# Fitting a nanobody to a loop and helices on a DUF5615 protein

How do you bind a surface that mixes a polar loop, exposed hydrophobic side chains and acidic groups? Burying the hydrophobic parts pays, but polar groups that lose their water need new partners. That is the problem this site poses on a DUF5615 family PIN-like protein from Cyclobacteriaceae. None of these binders has been made or assayed, so every structure and outcome is a computed prediction.

Target: MKILIDENLSWRIKKYFVNTIDEIKHVSDVKLLNSPDQDIWNWAKNHKYDILTKDTDFYFLSSFYGCPPKIIRLNVGNLSTNLIVEKIFINFDTIESFLNQKDDCYLDIF

Starting nanobody: EVQLVESGGGVVQPGGSLRLSCVASRIRSTHLSRAWYRQTPGNQRDWLATIEGPDLEIYADSVKGRFTVSRDNAKNTVYLQMNSLRPEDTALYYCRDFKRSYWGQGTLVTVSS

Predicted structure:
């Protein structure tokens, strides 16, 4: 499980998953902060990361190009870091299953 | 190969306390993210708490302030201290290791008067 966190989620969530997720990076870790969504998409594809985001912008890239990368969207408002982390742990089995199957490219988590 | 064994469940009155234990074999405790979940019949498992590394803790809002997760590296054990128990805390409680996607067998907690 290799996850790239988009800029609309805090880099501070990484510390809660160091031993849970094999590799977790934020766009700021790889010099993609403020980059166009296409550049983030291409980086994730080339490095075999899947994208975690709150943004709908990757929906259209996913619909048009398919996967890889897979897109996990947290369909939530402005939640605190703790509540974002809680949402991920609650849905961890769903996320893991989604990332391991080959048919679906986009997961919306409410 | 890896076994997680939960224990410490039982019957307790509302307002009571229990301490659950999760013992792992063959895994160094300092490496591990360990989480507690619970399940009622017919429902998905609900996440309660995670301890990441030696002492980074995070809790579901539903148990924050009542439940405390902790770790004893010498015993390769993670604990869940449950205080101010309520009837809605009645469930089968599970420990989880995310690296190997292991679950324990669960320990039953019943809160009833």

Numbering is sequential along each chain, with no antibody scheme. The site comprises the target's V18–D22 loop and helical residues including K15, Y16, V85, E86, F89, F92, D93 and E96. Every edit is to the nanobody and is made on the incumbent, the best design so far.

## Trial 1: S33Y, R96Y, F98N

One would expect this variant to bind far more weakly than the starting design. It has no reliable docked structure. Originally, S33 hydrogen-bonds to target T20, R96 forms salt bridges with target D93 and E96, and F98 rests against target T20, F89 and F92. Losing charge pairing and hydrophobic cover together is plausibly too much.

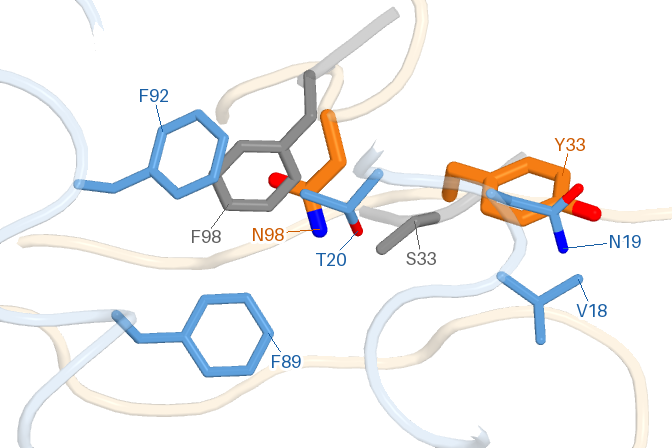
F98N and S33Y, overlaid on the earlier pose near target N19, T20, F89 and F92, with old side chains gray, new ones orange and target residues blue. Only one of the repeated predictions is pictured each time, with dashes for its possible hydrogen bonds; the text follows the consensus of the predictions, so the two can differ.

## Trial 2: E52D, F98I

Against the incumbent, this pair loses heavily on predicted affinity. The binding mode becomes uncertain. In CDR2, E52 hydrogen-bonds to target N19, which the shorter aspartate may not reach. Isoleucine's early branch could also fit poorly against the target's phenylalanines.

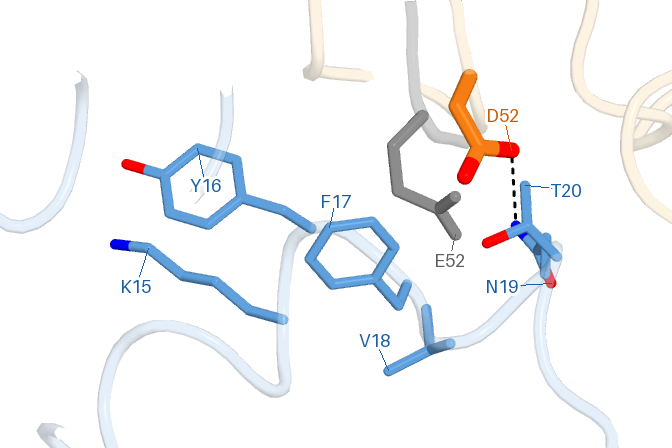
E52D beside target residues K15 through T20.

## Trial 3: E52N, F98L

On this prediction, E52N with F98L would make binding stronger. N52 hydrogen-bonds to target N19 and now also to the backbone of target K15 and Y16. Unlike a carboxylate, an amide can donate to backbone carbonyls, which may explain the gain. L98 keeps the phenylalanine's partners, and framework K64 gains a salt bridge with target E86. Both edits carry forward.

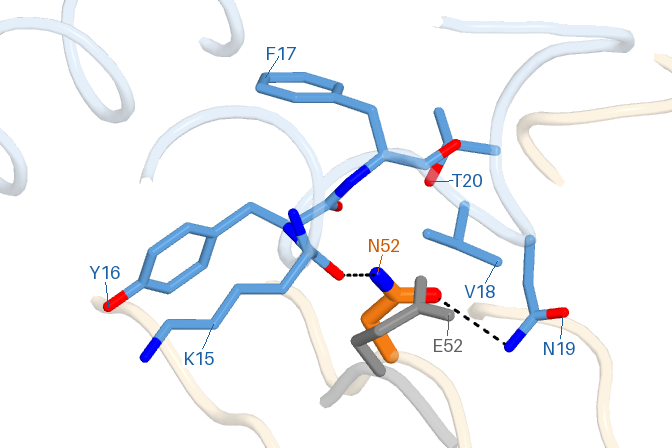
E52N beside target K15, Y16 and N19.

## Trial 4: P54D, L56I

Expect this variant to bind far more tightly than the incumbent. P54 has no consistent partner, whereas D54 lies against target V18. I56 covers target K15 and Y16 as leucine did. Next door, the nanobody's G53 gains a backbone-to-backbone hydrogen bond with target V18, so removing proline may let CDR2 settle against the loop, although neither edit is tested alone. Both are kept.

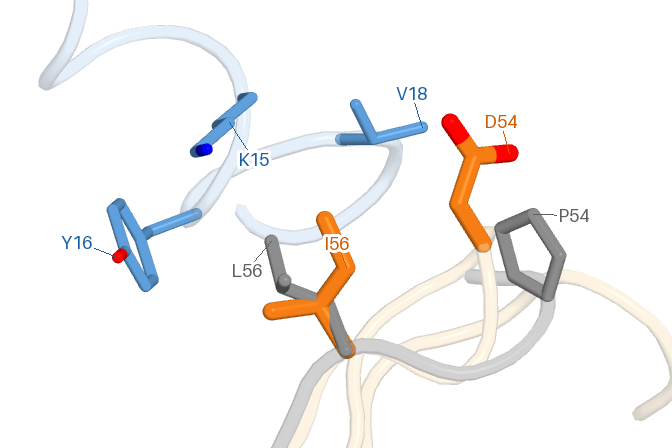
L56I and P54D near target K15, Y16 and V18.

## Trial 5: G53R, L98P

This pair loses badly to the incumbent on predicted affinity. No dependable complex emerges. Arginine adds bulk where G53 meets the backbone of target V18, while proline constrains CDR3 and removes the leucine covering target F89 and F92. Either could be responsible.

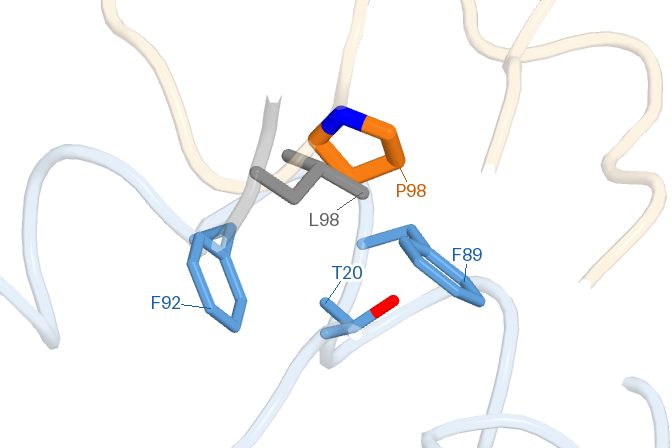
L98P near target T20, F89 and F92.

## Trial 6: L32M, S33G, I58V

As modelled, these edits would strengthen binding. In CDR1, M32 sits against target N19, which leucine only grazes. G33 gives up serine's hydrogen bonds to target V18 and T20 but retains the backbone bond to N19. V58 still covers target Y16, V85 and F89 while dropping E86, and the nanobody's L98 leaves F89. With so much lost, the contacts do not fully explain the gain. All three edits join the incumbent.

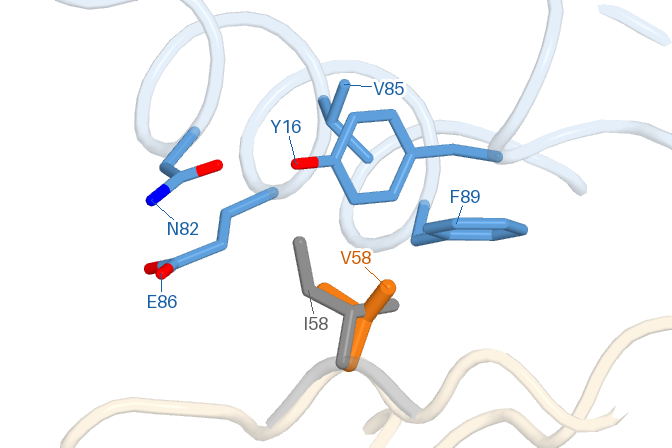
I58V among target Y16, V85, E86 and F89.

## Trial 7: N52L, K99V

One would expect much weaker binding from this variant. Its placement on the target is unresolved. Leucine cannot reproduce N52's side-chain hydrogen bonding at target K15 and Y16. K99 runs along target N19 through D22 and bonds to the T20 backbone, and valine is probably too short to cover that stretch.

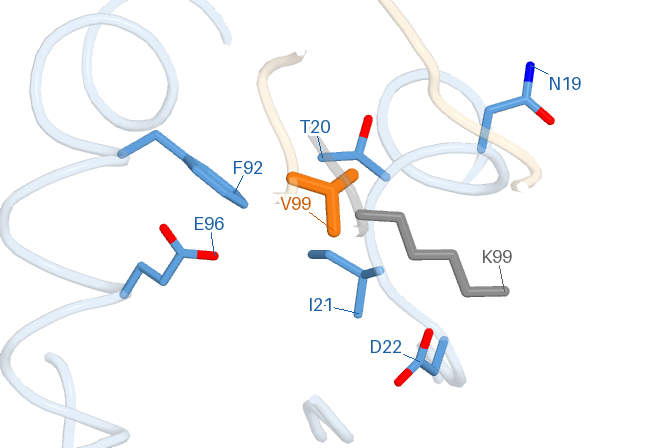
K99V beside target N19, T20, I21 and D22.

## Trial 8: H31F, G53E, S101P

On computed affinity, this variant falls far behind the incumbent. It docks in no convincing way. The edits hit residues that hydrogen-bond to the target: H31 to N19 and G53 to V18 through their backbones, and S101 to E96. Proline has no donor for that last bond, and glutamate may crowd the loop.

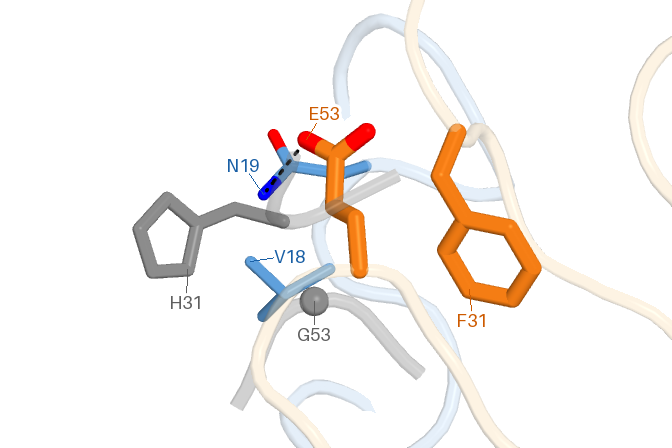
G53E and H31F near target V18 and N19.

## Trial 9: D54P, V58L, L98I

The prediction is that these edits would weaken binding greatly. No trustworthy arrangement is found. Proline returns where D54 touches target V18, and both hydrophobic swaps change shape: position 58 against target Y16, V85 and F89, and position 98 against T20 and F92. Earlier designs dock with P54, so it is unlikely to be the whole explanation.

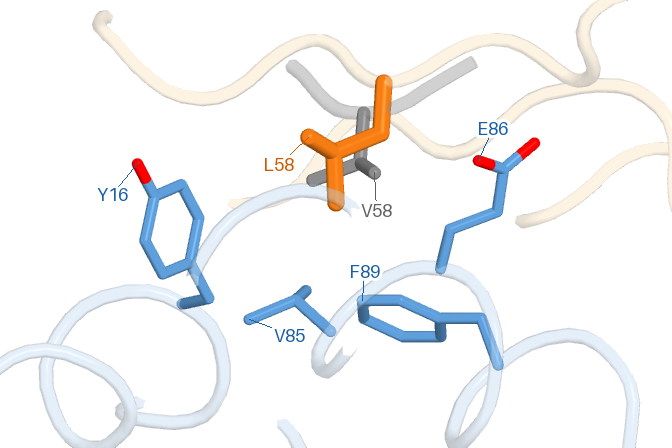
V58L among target Y16, V85, E86 and F89.

## Trial 10: G53L, L98R

This variant should, by the calculation, bind far more weakly than the incumbent. It lacks a credible binding geometry. Arginine brings a charge to the spot where L98 covers target T20 and F92, and leucine may obstruct the close backbone approach of G53 to target V18.

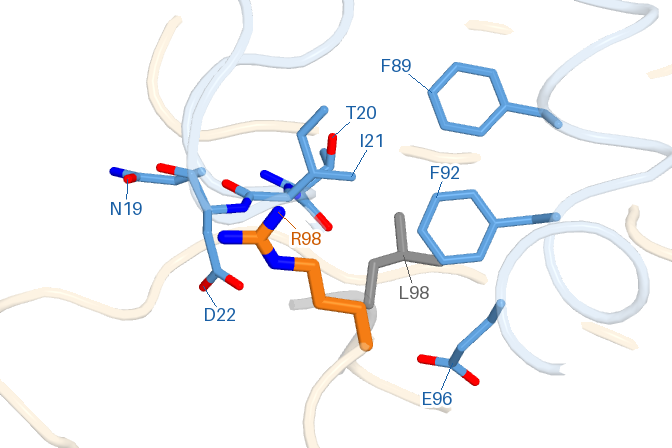
L98R, overlaid on the earlier pose near target T20, F89 and F92.

## Trial 11: G33H, R96K

Against the incumbent, this pair loses by a wide margin on modelled affinity. The complex is poorly defined. A histidine ring may not fit where G33 bonds to the target's N19 backbone. Lysine preserves the charge of R96, but perhaps not its ability to span target D93 and E96 while leaning on F92.

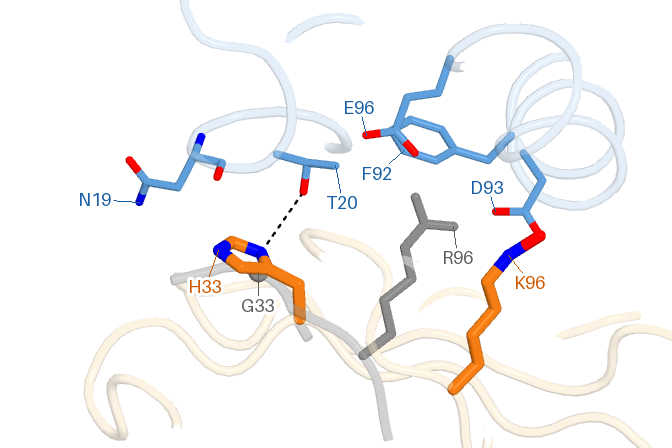
G33H and R96K near target N19, F92, D93 and E96.

## Trial 12: G53D, Y59Q, L98F

On this prediction, the three edits would make binding much weaker. D53 hydrogen-bonds to target N19 in place of glycine's backbone bond to V18. F98 reaches target F89, and position 59 remains peripheral. Meanwhile, the nanobody's N52 loses target Y16 and its M32 loses N19, suggesting that the new contacts come at the cost of the fit around the loop.

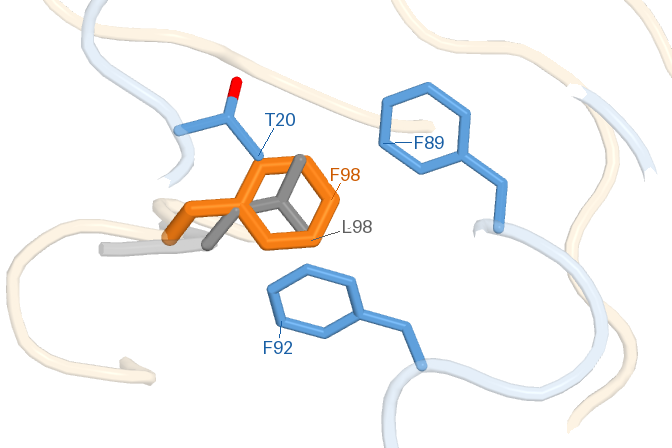
L98F against target T20, F89 and F92.

## Trial 13: T50S, D54G, V58A

Expect a far looser hold on the target from this variant. S50 still touches target F89, but A58 loses V85 and F89, and G54 loses V18. A new salt bridge from the nanobody's K99 to target D22 apparently cannot offset the thinner hydrophobic cover and lost contacts between CDR1 and target N19.

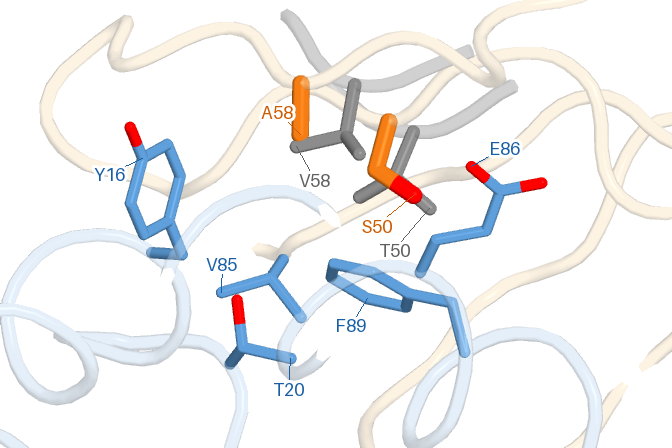
V58A and T50S near target Y16, V85 and F89.

## Trial 14: N52L, L98F, K99S

This variant trails the incumbent badly on predicted affinity. It has no well-determined pose. Leucine again removes the amide facing the target's K15 and Y16 backbone, and serine lacks lysine's reach along the target loop. Other variants dock with F98, making it the less likely cause.

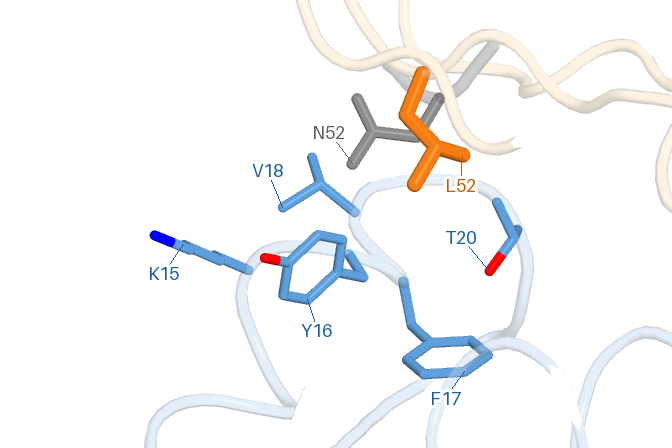
N52L, overlaid on the earlier pose near target K15, Y16 and V18.

## Trial 15: M32H, N52L, V58I

These edits are computed to make binding much weaker. Again the docking is inconclusive. Histidine replaces the methionine against target N19, while I58 has already been accommodated beside target V85 and F89. K99 is intact this time, so suspicion grows that losing the N52 amide is costly.

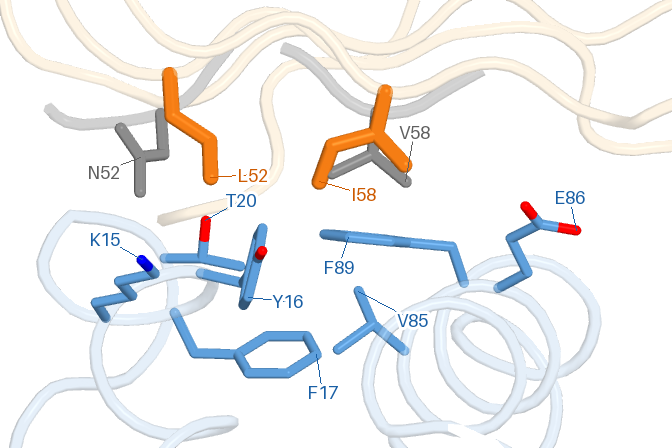
N52L and V58I near target K15, Y16, V85 and F89.

## Trial 16: N52Y, I56P

One would expect this pair to bind far less tightly than the incumbent. No bound structure is well supported. Both positions face target K15 and Y16. Tyrosine is probably too large for asparagine's place by the backbone, and proline may bend CDR2 while sacrificing isoleucine's cover.

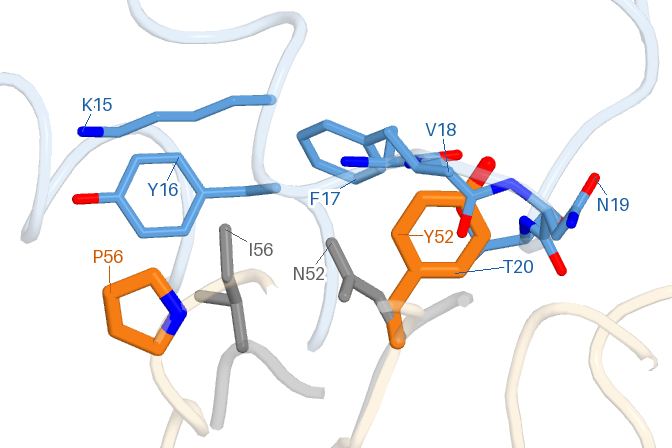
N52Y and I56P, overlaid on the earlier pose near target K15, Y16 and V18.

## Trial 17: Y59L, L98F

Against the incumbent, this variant loses on predicted affinity. Position 59 only brushes target E86 before and after. F98 adds contact with target F89, but the nanobody's R96 loses F92 and its K99 loses the backbone bond to target T20. The larger ring may displace its CDR3 neighbours, though Y59L could contribute.

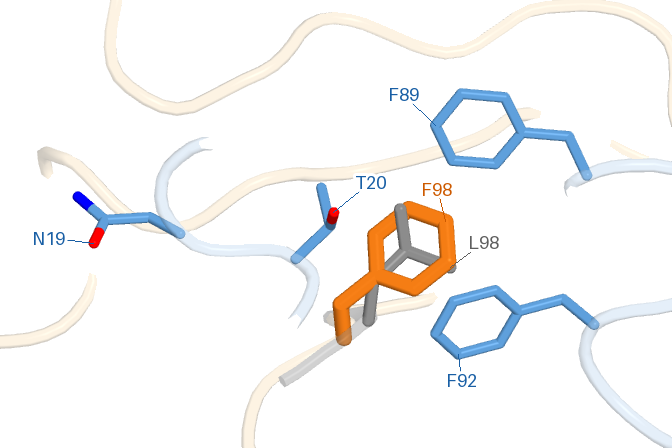
L98F beside target T20, F89 and F92.

## Trial 18: G53Q, Y59I

As predicted here, this pair would make binding much weaker. Q53 keeps the backbone bond to target V18 and adds a hydrogen bond to N19, while I59 stays marginal. Yet the nanobody's M32 loses target N19, N52 loses its bond to Y16, and D54 loses V18. As with aspartate, a side chain at 53 seems to gain contacts at its neighbours' expense.

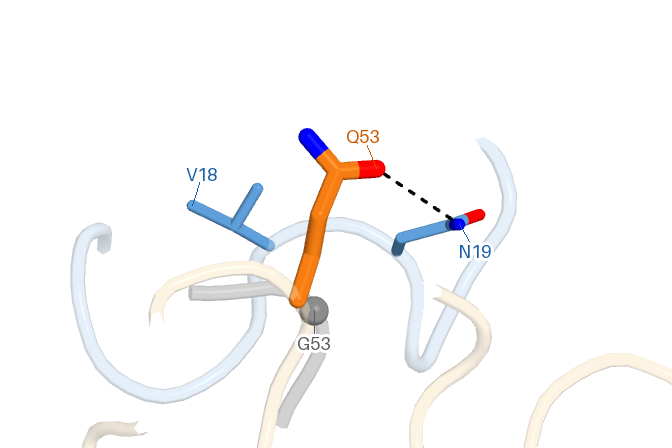
G53Q beside target V18 and N19.

## What this target wants from a binder

The best design comes from trial 6 and carries L32M, S33G, E52N, P54D, L56I, I58V and F98L. It has a confidently modelled interface and is predicted to bind far better than the start.

Final nanobody: EVQLVESGGGVVQPGGSLRLSCVASRIRSTHMGRAWYRQTPGNQRDWLATINGDDIEVYADSVKGRFTVSRDNAKNTVYLQMNSLRPEDTALYYCRDLKRSYWGQGTLVTVSS

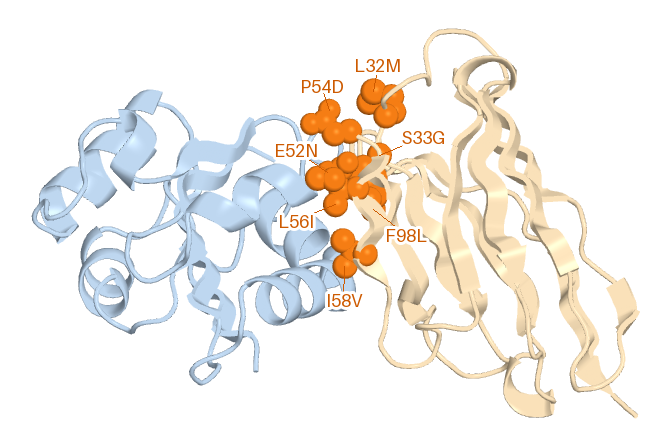
The final complex, with the target pale blue, the nanobody pale orange and side chains that differ from the start as orange spheres.

Along the target's K15–T20 stretch, the predictions favor close backbone hydrogen bonding through nanobody H31, G33, G53 and K99. They favor a small amide at 52, little bulk at 33, glycine at 53, and M32 and D54 resting against the loop.

Over the target's Y16, V85, F89 and F92, they favor nanobody W47 and T50 with moderately sized aliphatics: I56, V58 and L98. Target E86, D93 and E96 are met by the positive charges of K64 and R96, with S101 also bonding to E96.

The predictions argue against adding a side chain at 53, putting leucine or tyrosine at 52, shortening K99, or introducing prolines at the interface. Because edits always come in groups, these preferences are inferences, best supported where they recur, as at 52 and 53.